# Substitutions in a nanobody against a DUF2185 domain-containing protein

The nanobody covered a surface of strands and adjoining loops on its target, a DUF2185 domain-containing protein from Myxococcota. That surface mixed hydrophobic patches with charged side chains, most of them acidic. All structures and binding outcomes here were computed, and none came from an experiment.

Target sequence: METPMSDREFAAYVCDHVFEGSRPVLLVAHEDGAWQFLCGDSHGSDAIPRVVGMNHILDADPSLRDVLNLPNNWEAERSSVGLAWTRTRLDPTAQ

Starting binder: QVQLVESGGGLVQAGGSLRLSCAASGFTSSIYPMAWFRRAPGKEREFVAAIGFVGGSLFYTDSVKGRFTISRDHAKNTVSLQMNSLRPEDTAVYYCAALTVRPRSRRLPIYWGQGTRVTVSA

Folding the sequences together gives this model.
């Protein structure tokens, strides 16, 4: 018996700007098993993280499928939608 | 001073139940997404369940859906994971996580507890 993994039921964490649709996803982080989809700008102290289903984010921007192979503790950044991703390993000693 | 402390782990027979608890301090956890992750022997940490900000949208990995329930107690500033119909493959160290905001940071900071061990015997 197998239980298939579903993107719809996997949590994706997003910043305010991505949640509201005011900015595109330009930074993706896969950190300690958590997936973050972010606008790439710095955030203020009043920003509130959001949780959405992974499939919701992928439906909004199918190009994000290109970075779902990102290994754990890596991030990917692009300067605009449609341009190439630059992948960088996250510093494991940041804590 | 953010601190997350898990409790409730232990040894249980397959088919049994456990309830994990995560006590949060140093911040008001109800305004941030909270989650449970687990790390099985020899594996990387994986997502189990999350409860979202405001209204408590709930998310579960497929292998635990229908068996595990995440919940929040605002008065006690705690998050719980009710685990029913446990299976040997649920054996892992379970971690509570909070995703917060730090000014001038591009990523959302993740704070982790130290973990509580769950062992499910056949």
């Amino acid at each position: 018996m197998e239980t298939p993994m579903s993107d719809r039921e996997f949590a994706a964490y997003v910043c305010d700007h991505v949640f509201e649709g005011s900015r595109p996803v330009l930074l993706v982080a896969h950190e300690d098993g958590a997936w973050q989809f972010l606008c790439g700008d710095s955030h203020g102290s009043d920003a509130i993280p959001r949780v959405v289903g992974m499939n919701h984010i992928l439906d909004a921007d199918p190009s994000l499928r290109d970075v779902l192979n990102l290994p754990n503790n890596w991030e990917a950044e692009r300067s605009s939608v449609g341009l190439a991703w630059t992948r960088t390993r996250l510093d494991p000693t940041a804590q | 001073q953010v601190q997350l402390v898990e409790s409730g782990g232990g040894l249980v027979q397959a088919g049994g139940s456990l309830r994990l608890s995560c006590a949060a301090s140093g911040f008001t956890s109800s305004i941030y997404p909270m989650a449970w992750f687990r790390r099985a022997p020899g594996k990387e940490r994986e997502f189990v369940a999350a409860i979202g900000f405001v209204g408590g949208s709930l998310f579960y990995t497929d292998s635990v859906k229908g068996r595990f329930t995440i919940s929040r107690d605002h008065a006690k500033n705690t998050v719980s994971l009710q685990m029913n119909s446990l299976r040997p493959e649920d054996t892992a160290v379970y971690y509570c996580a909070a995703l917060t905001v730090r000014p001038r940071s591009r990523r959302l900071p993740i704070y982790w507890g130290q973990g509580t061990r769950v062992t499910v015997s056949a």

Numbering runs sequentially along each chain, not by an antibody scheme. Binder CDR1 and CDR2 lay along target I48 to G53, while CDR3 reached from target Y13 to the H43 loop and the acidic E31, E75 and E77. Each trial modified the current lead, the best design up to that point, and substitutions were carried forward only where stated.

## Trial 1: S105G

With S105G in place, the binder was predicted to match the starting design. In CDR3, S105 had hydrogen-bonded through its backbone to target H43, whereas glycine only brushed S42 and H43. The contacts did not explain why that loss was tolerated.

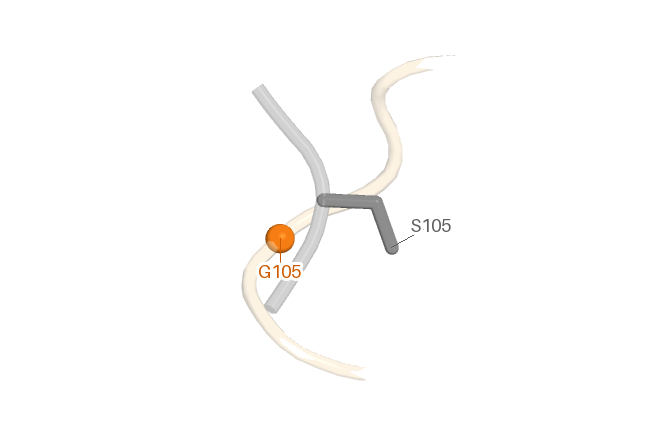
S105G, with no target residue near enough to draw; close-ups show the old side chain in gray, the new in orange and target residues in blue. In every panel, a dashed line is a polar contact in that particular model; the text counts only contacts that most of the models share.

## Trial 2: A50I/R107N

A50I/R107N in the binder was expected to lower affinity. In CDR2, I50 turned glancing contacts with target Y13 and V51 into packing. In CDR3, N107 gave up arginine's salt bridges to target E31 and E75 and its packing against A29, L38 and L90. Losing charge beside those acids was a plausible cause, though neither substitution was tried alone.

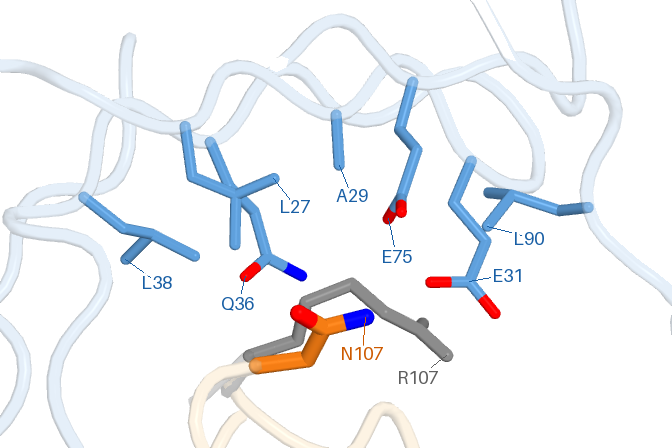
R107N among target A29, E31, L38, E75 and L90.

## Trial 3: F53M/I110L

When F53M/I110L was introduced into the current lead, predicted binding held steady. CDR2 residue 53 traded target I48 for R50, and CDR3 residue 110 drew back from target E31. Both positions stayed hydrophobic, which may have made the exchange easy to absorb.

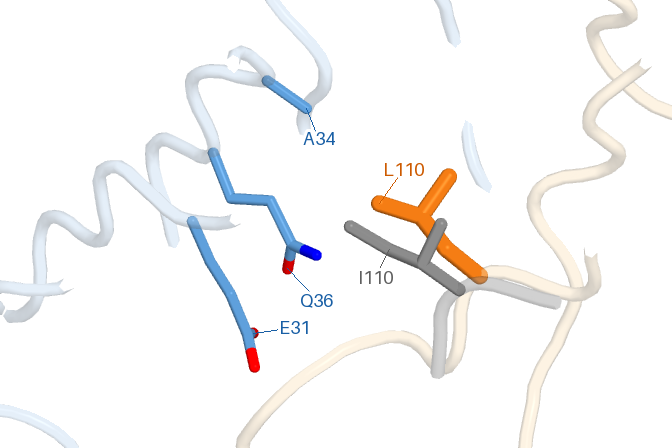
I110L beside target E31, A34 and Q36.

## Trial 4: G52D

Swapped into the current lead, G52D greatly boosted predicted binding and was carried forward. The CDR2 glycine had scarcely reached target V51. Aspartate packed against R50 and V51, formed a salt bridge with R50 and hydrogen-bonded to the V51 backbone, while binder V54 also settled against R50. The short carboxylate apparently suited both the charge and the available backbone of this target strand.

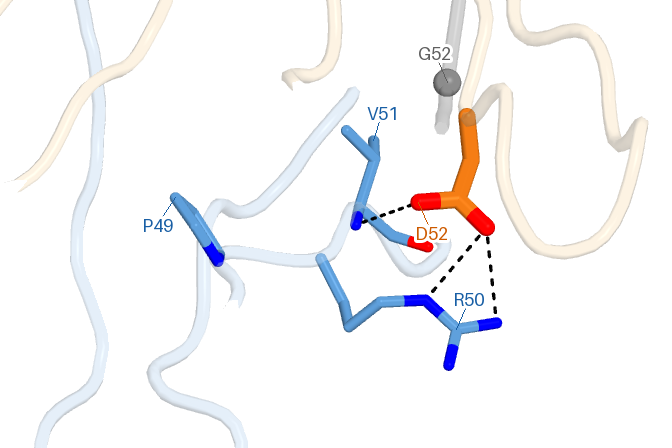
G52D beside target P49, R50 and V51.

## Trial 5: F59K/R107L

Computed against the current lead, F59K/R107L was negative for binding. In CDR2, F59 had covered target V51, V52 and G53, but lysine kept only V52. L107 rested against target L27, without arginine's salt bridges to E31 and E75 or its wider packing. Either loss could have accounted for the decline.

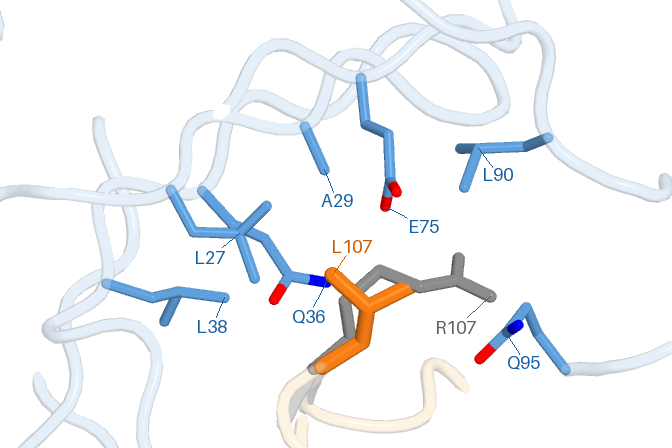
R107L among target L27, A29, L38, E75 and L90.

## Trial 6: I31V

With I31V in place, the binder was modelled as level with the current lead. The shorter CDR1 side chain only grazed target I48, against which isoleucine had packed, suggesting that this contact contributed little.

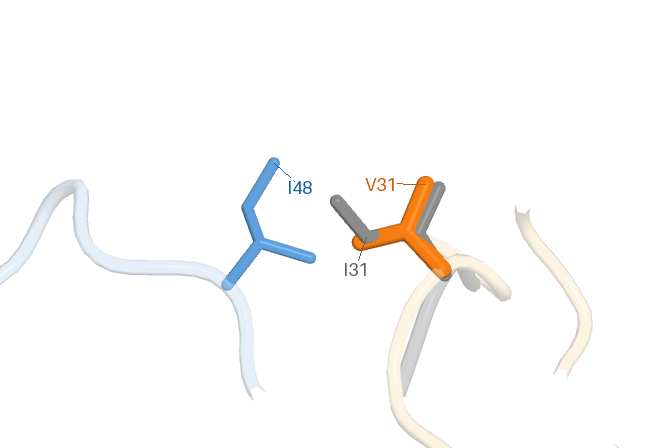
I31V next to target I48.

## Trial 7: P33H

P33H in CDR1 was expected to lower affinity. Proline had sat against target P49, R50 and V51. Histidine kept V51 and gained Y13, but binder D52 stopped packing against target R50. The larger ring may have crowded the site and disturbed neighboring contacts.

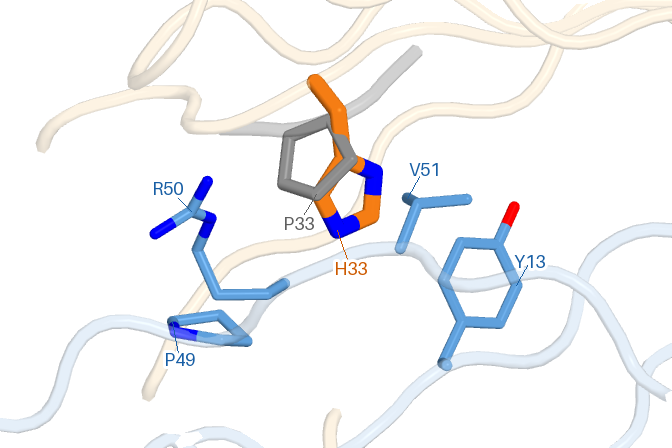
P33H with target Y13, P49, R50 and V51.

## Trial 8: D52I

When D52I was introduced, predicted binding fell far below that of the current lead. Isoleucine still touched target V51 but lost the R50 salt bridge and the hydrogen bond to the V51 backbone. Since glycine had also fared much worse than aspartate, the position seemed to need those polar interactions more than bulk.

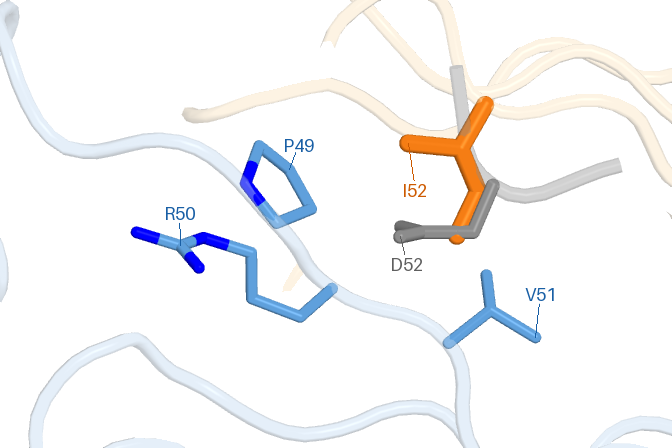
D52I beside target P49, R50 and V51.

## Trial 9: P33Y

Swapped into the current lead, P33Y severely impaired modelled binding. Tyrosine packed against and hydrogen-bonded to target Y13 but gave up proline's contacts with P49 and R50. Binder D52 lost both its packing against target R50 and its bond to the V51 backbone. A ring larger than histidine probably displaced this anchor further.

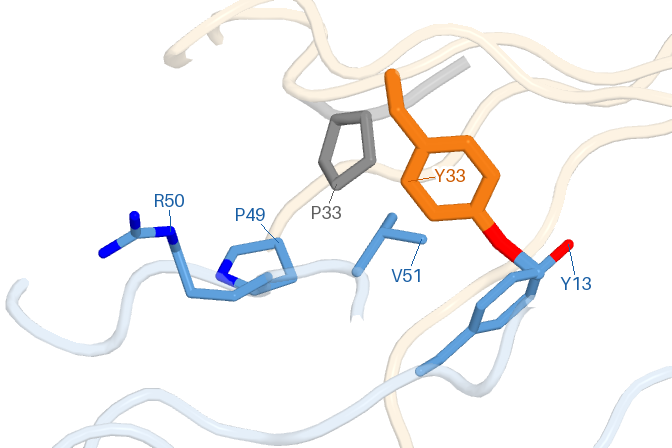
P33Y with target Y13, P49, R50 and V51.

## Trial 10: F59D

The computed effect of F59D on the current lead was strongly negative. Aspartate touched target A11 in place of the V51 to G53 stretch that phenylalanine had covered. A small, charged group was probably a poor partner for this nonpolar patch, and nearby target D7 and E9 may have added repulsion.

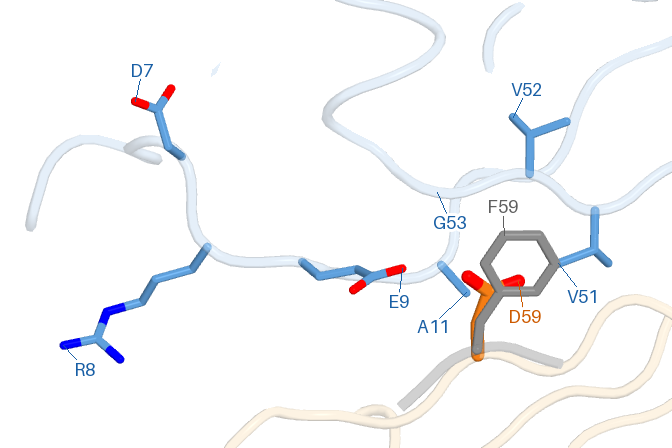
F59D near target D7, E9, A11 and V51 to G53.

## Trial 11: L58W/S105H

With L58W/S105H in place, the binder was predicted to equal the current lead. In CDR2, tryptophan reached target M5, where leucine had made no lasting contact, yet the pair brought no net gain. H105 kept serine's backbone hydrogen bonds to target H43, consistent with a minor role for that side chain.

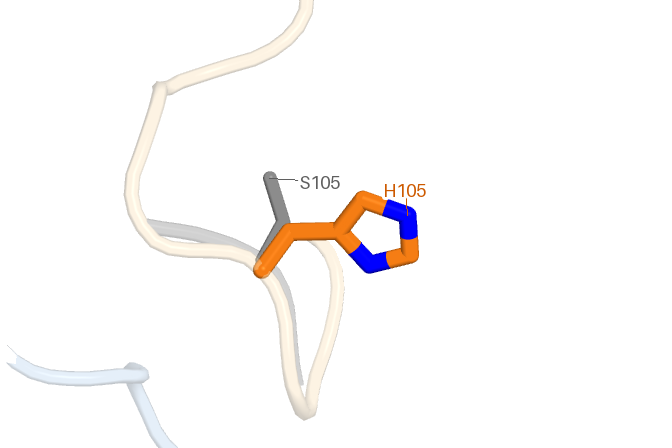
S105H, with no target residue close enough to show.

## Trial 12: R104Q

R104Q in CDR3 was expected to leave affinity intact. Both residues bonded backbone to backbone with target H43, so the positive charge appeared dispensable here. Binder R106 lost its own backbone bond to H43 without evident cost.

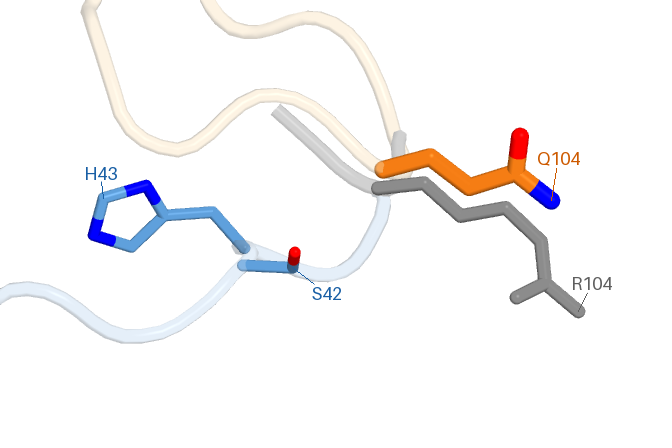
R104Q beside target S42 and H43.

## Trial 13: L108F

When L108F was introduced, predicted binding improved, and the variant became the current lead. In CDR3, phenylalanine preserved leucine's backbone hydrogen bond to target Q36 and its packing against L38 and P49, while also reaching C15, H43 and A47. The ring seemed to fill a largely hydrophobic pocket that leucine had only partly occupied.

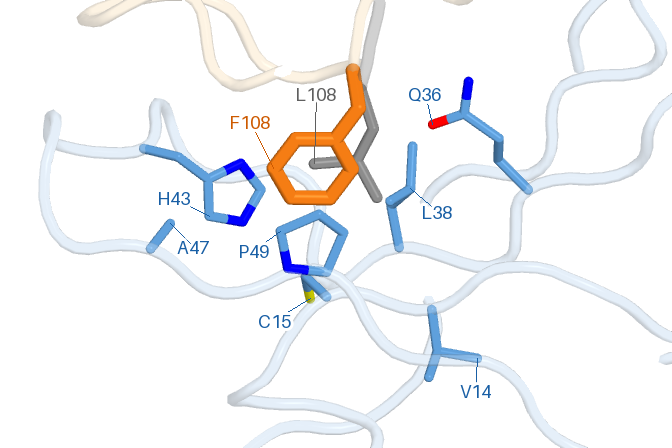
L108F among target C15, Q36, L38, H43, A47 and P49.

## Trial 14: P33V/P103L

Swapped into the current lead, P33V/P103L impaired predicted binding. V33 kept target Y13 and V51 but exchanged P49 for R50. In CDR3, L103 added target G44 to proline's contact with S45. A branched residue may have fitted poorly at 33, or removing prolines may have loosened the loops, but the two substitutions could not be separated.

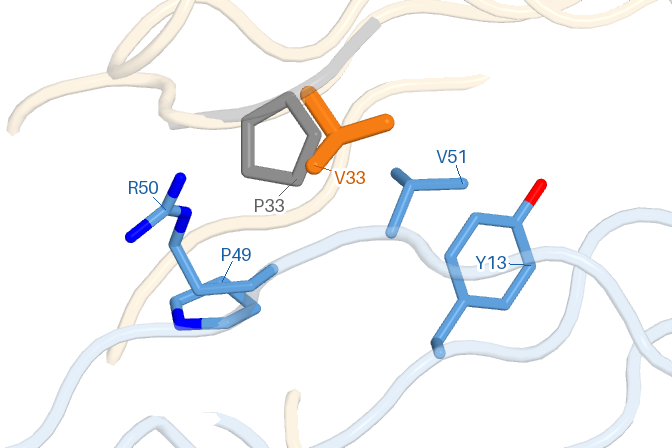
P33V with target Y13, P49, R50 and V51.

## Trial 15: L99K

Computed against the current lead, L99K was sharply negative for binding. Lysine retained the CDR3 leucine's contacts with target Y13 and P49 and added Q36, so lost contacts were not the explanation. The likely cost was burying a charge with no acidic partner.

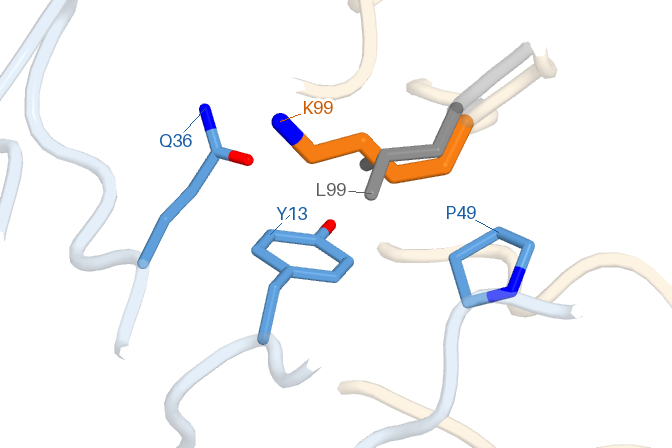
L99K beside target Y13, Q36 and P49.

## Trial 16: P33A/R104G

With P33A/R104G in place, the binder was predicted to outperform the current lead, and both substitutions were kept. Proline had packed against target Y13, P49 and V51, whereas alanine only skimmed Y13 and V51. G104 maintained the backbone bonds to target S42 and H43. Nearby, binder Y32 gained a hydrogen bond to the target A47 backbone, and both Y32 and binder V54 met target I48. A smaller residue 33 may have let its neighbors settle closer, in keeping with the poorer showing of larger ones, although flexibility from G104 could also have contributed.

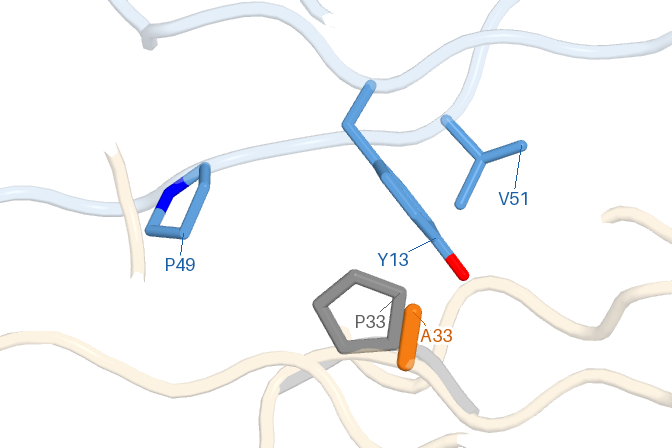
P33A with target Y13, P49 and V51.

## Trial 17: L99H

L99H in the binder was expected to reduce affinity. Histidine added a hydrogen bond to target Y13 but lost leucine's contact with P49, and binder Y32 lost its hold on target A47 and I48. As with lysine, a polar side chain seemed ill suited to the space between the target's tyrosine and proline rings.

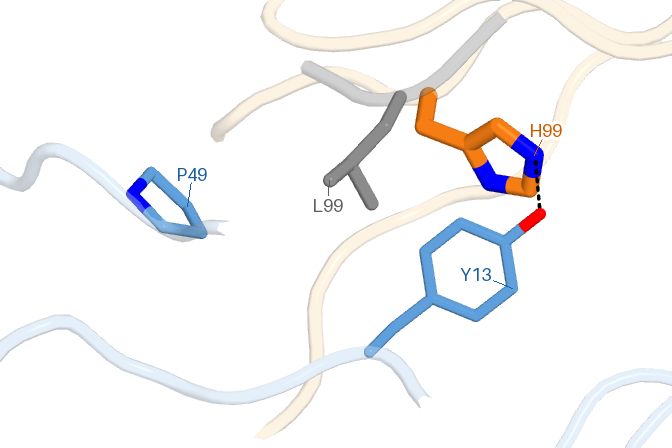
L99H beside target Y13 and P49.

## Trial 18: V101L

When V101L was introduced into the current lead, modelled binding stayed about the same. This CDR3 residue moved from target A47 and P49 to S45, and binder Y32 lost its bond to the A47 backbone. Neither valine's exact packing nor that bond appeared essential.

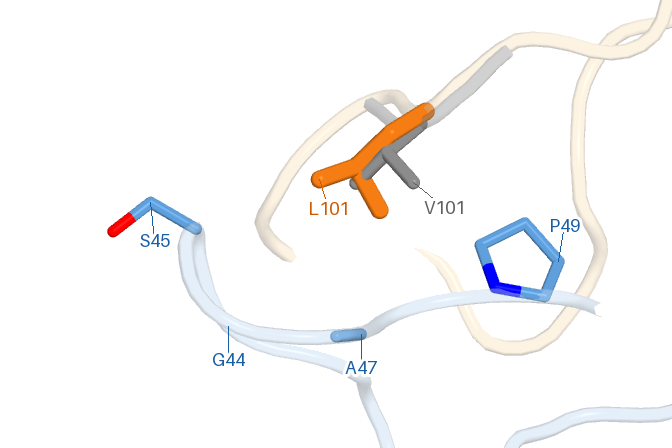
V101L near target G44, S45, A47 and P49.

## Trial 19: F59R

Swapped into the current lead, F59R weakened predicted binding. Arginine held target V52 and G53 but lost A11 and V51, although binder K65 gained a salt bridge to target E9. Every charged replacement at 59 had covered less of this patch, which suggested a preference for the flat, nonpolar ring.

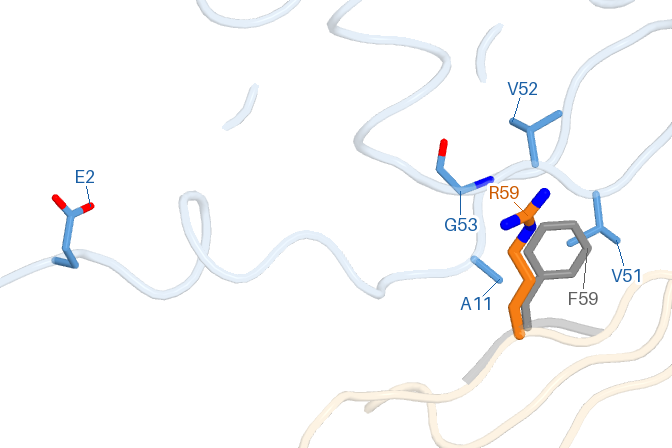
F59R near target A11, V51, V52 and G53.

## The design carrying P33A/G52D/R104G/L108F

The best design overall came from trial 16. It was predicted to bind far better than the starting binder, and its interface was modelled with confidence.

Final binder: QVQLVESGGGLVQAGGSLRLSCAASGFTSSIYAMAWFRRAPGKEREFVAAIDFVGGSLFYTDSVKGRFTISRDHAKNTVSLQMNSLRPEDTAVYYCAALTVRPGSRRFPIYWGQGTRVTVSA

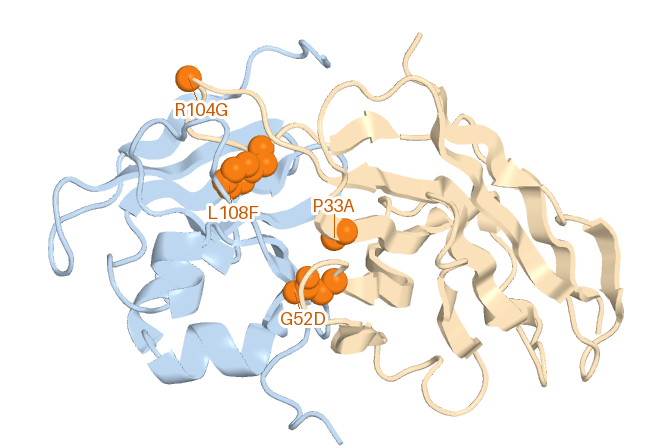
The whole final complex, with the target in pale blue, the binder in pale orange and the side chains that differ from the start as orange spheres.

## What the predictions favored

The predictions favored a binder anchored by aspartate at 52, paired with target R50 and the V51 backbone, and supported by three nonpolar side chains. These were phenylalanine at 59 over target A11 and V51 to G53, leucine at 99 against target Y13 and P49, and phenylalanine at 108 in the pocket lined by target C15, L38 and P49. A small residue at 33 and arginine at 107, facing target E31 and E75, also appeared preferable, though the evidence for A33 and R107 came from paired substitutions.

Binder positions 104 and 105 met the target H43 loop through their backbones and accepted varied side chains, while 31, 53, 58, 101 and 110 tolerated the hydrophobic exchanges tried. The predictions argued against bulky rings at 33, removing the carboxylate at 52, charge at 59, polar or charged residues at 99 and, less certainly, neutral residues at 107.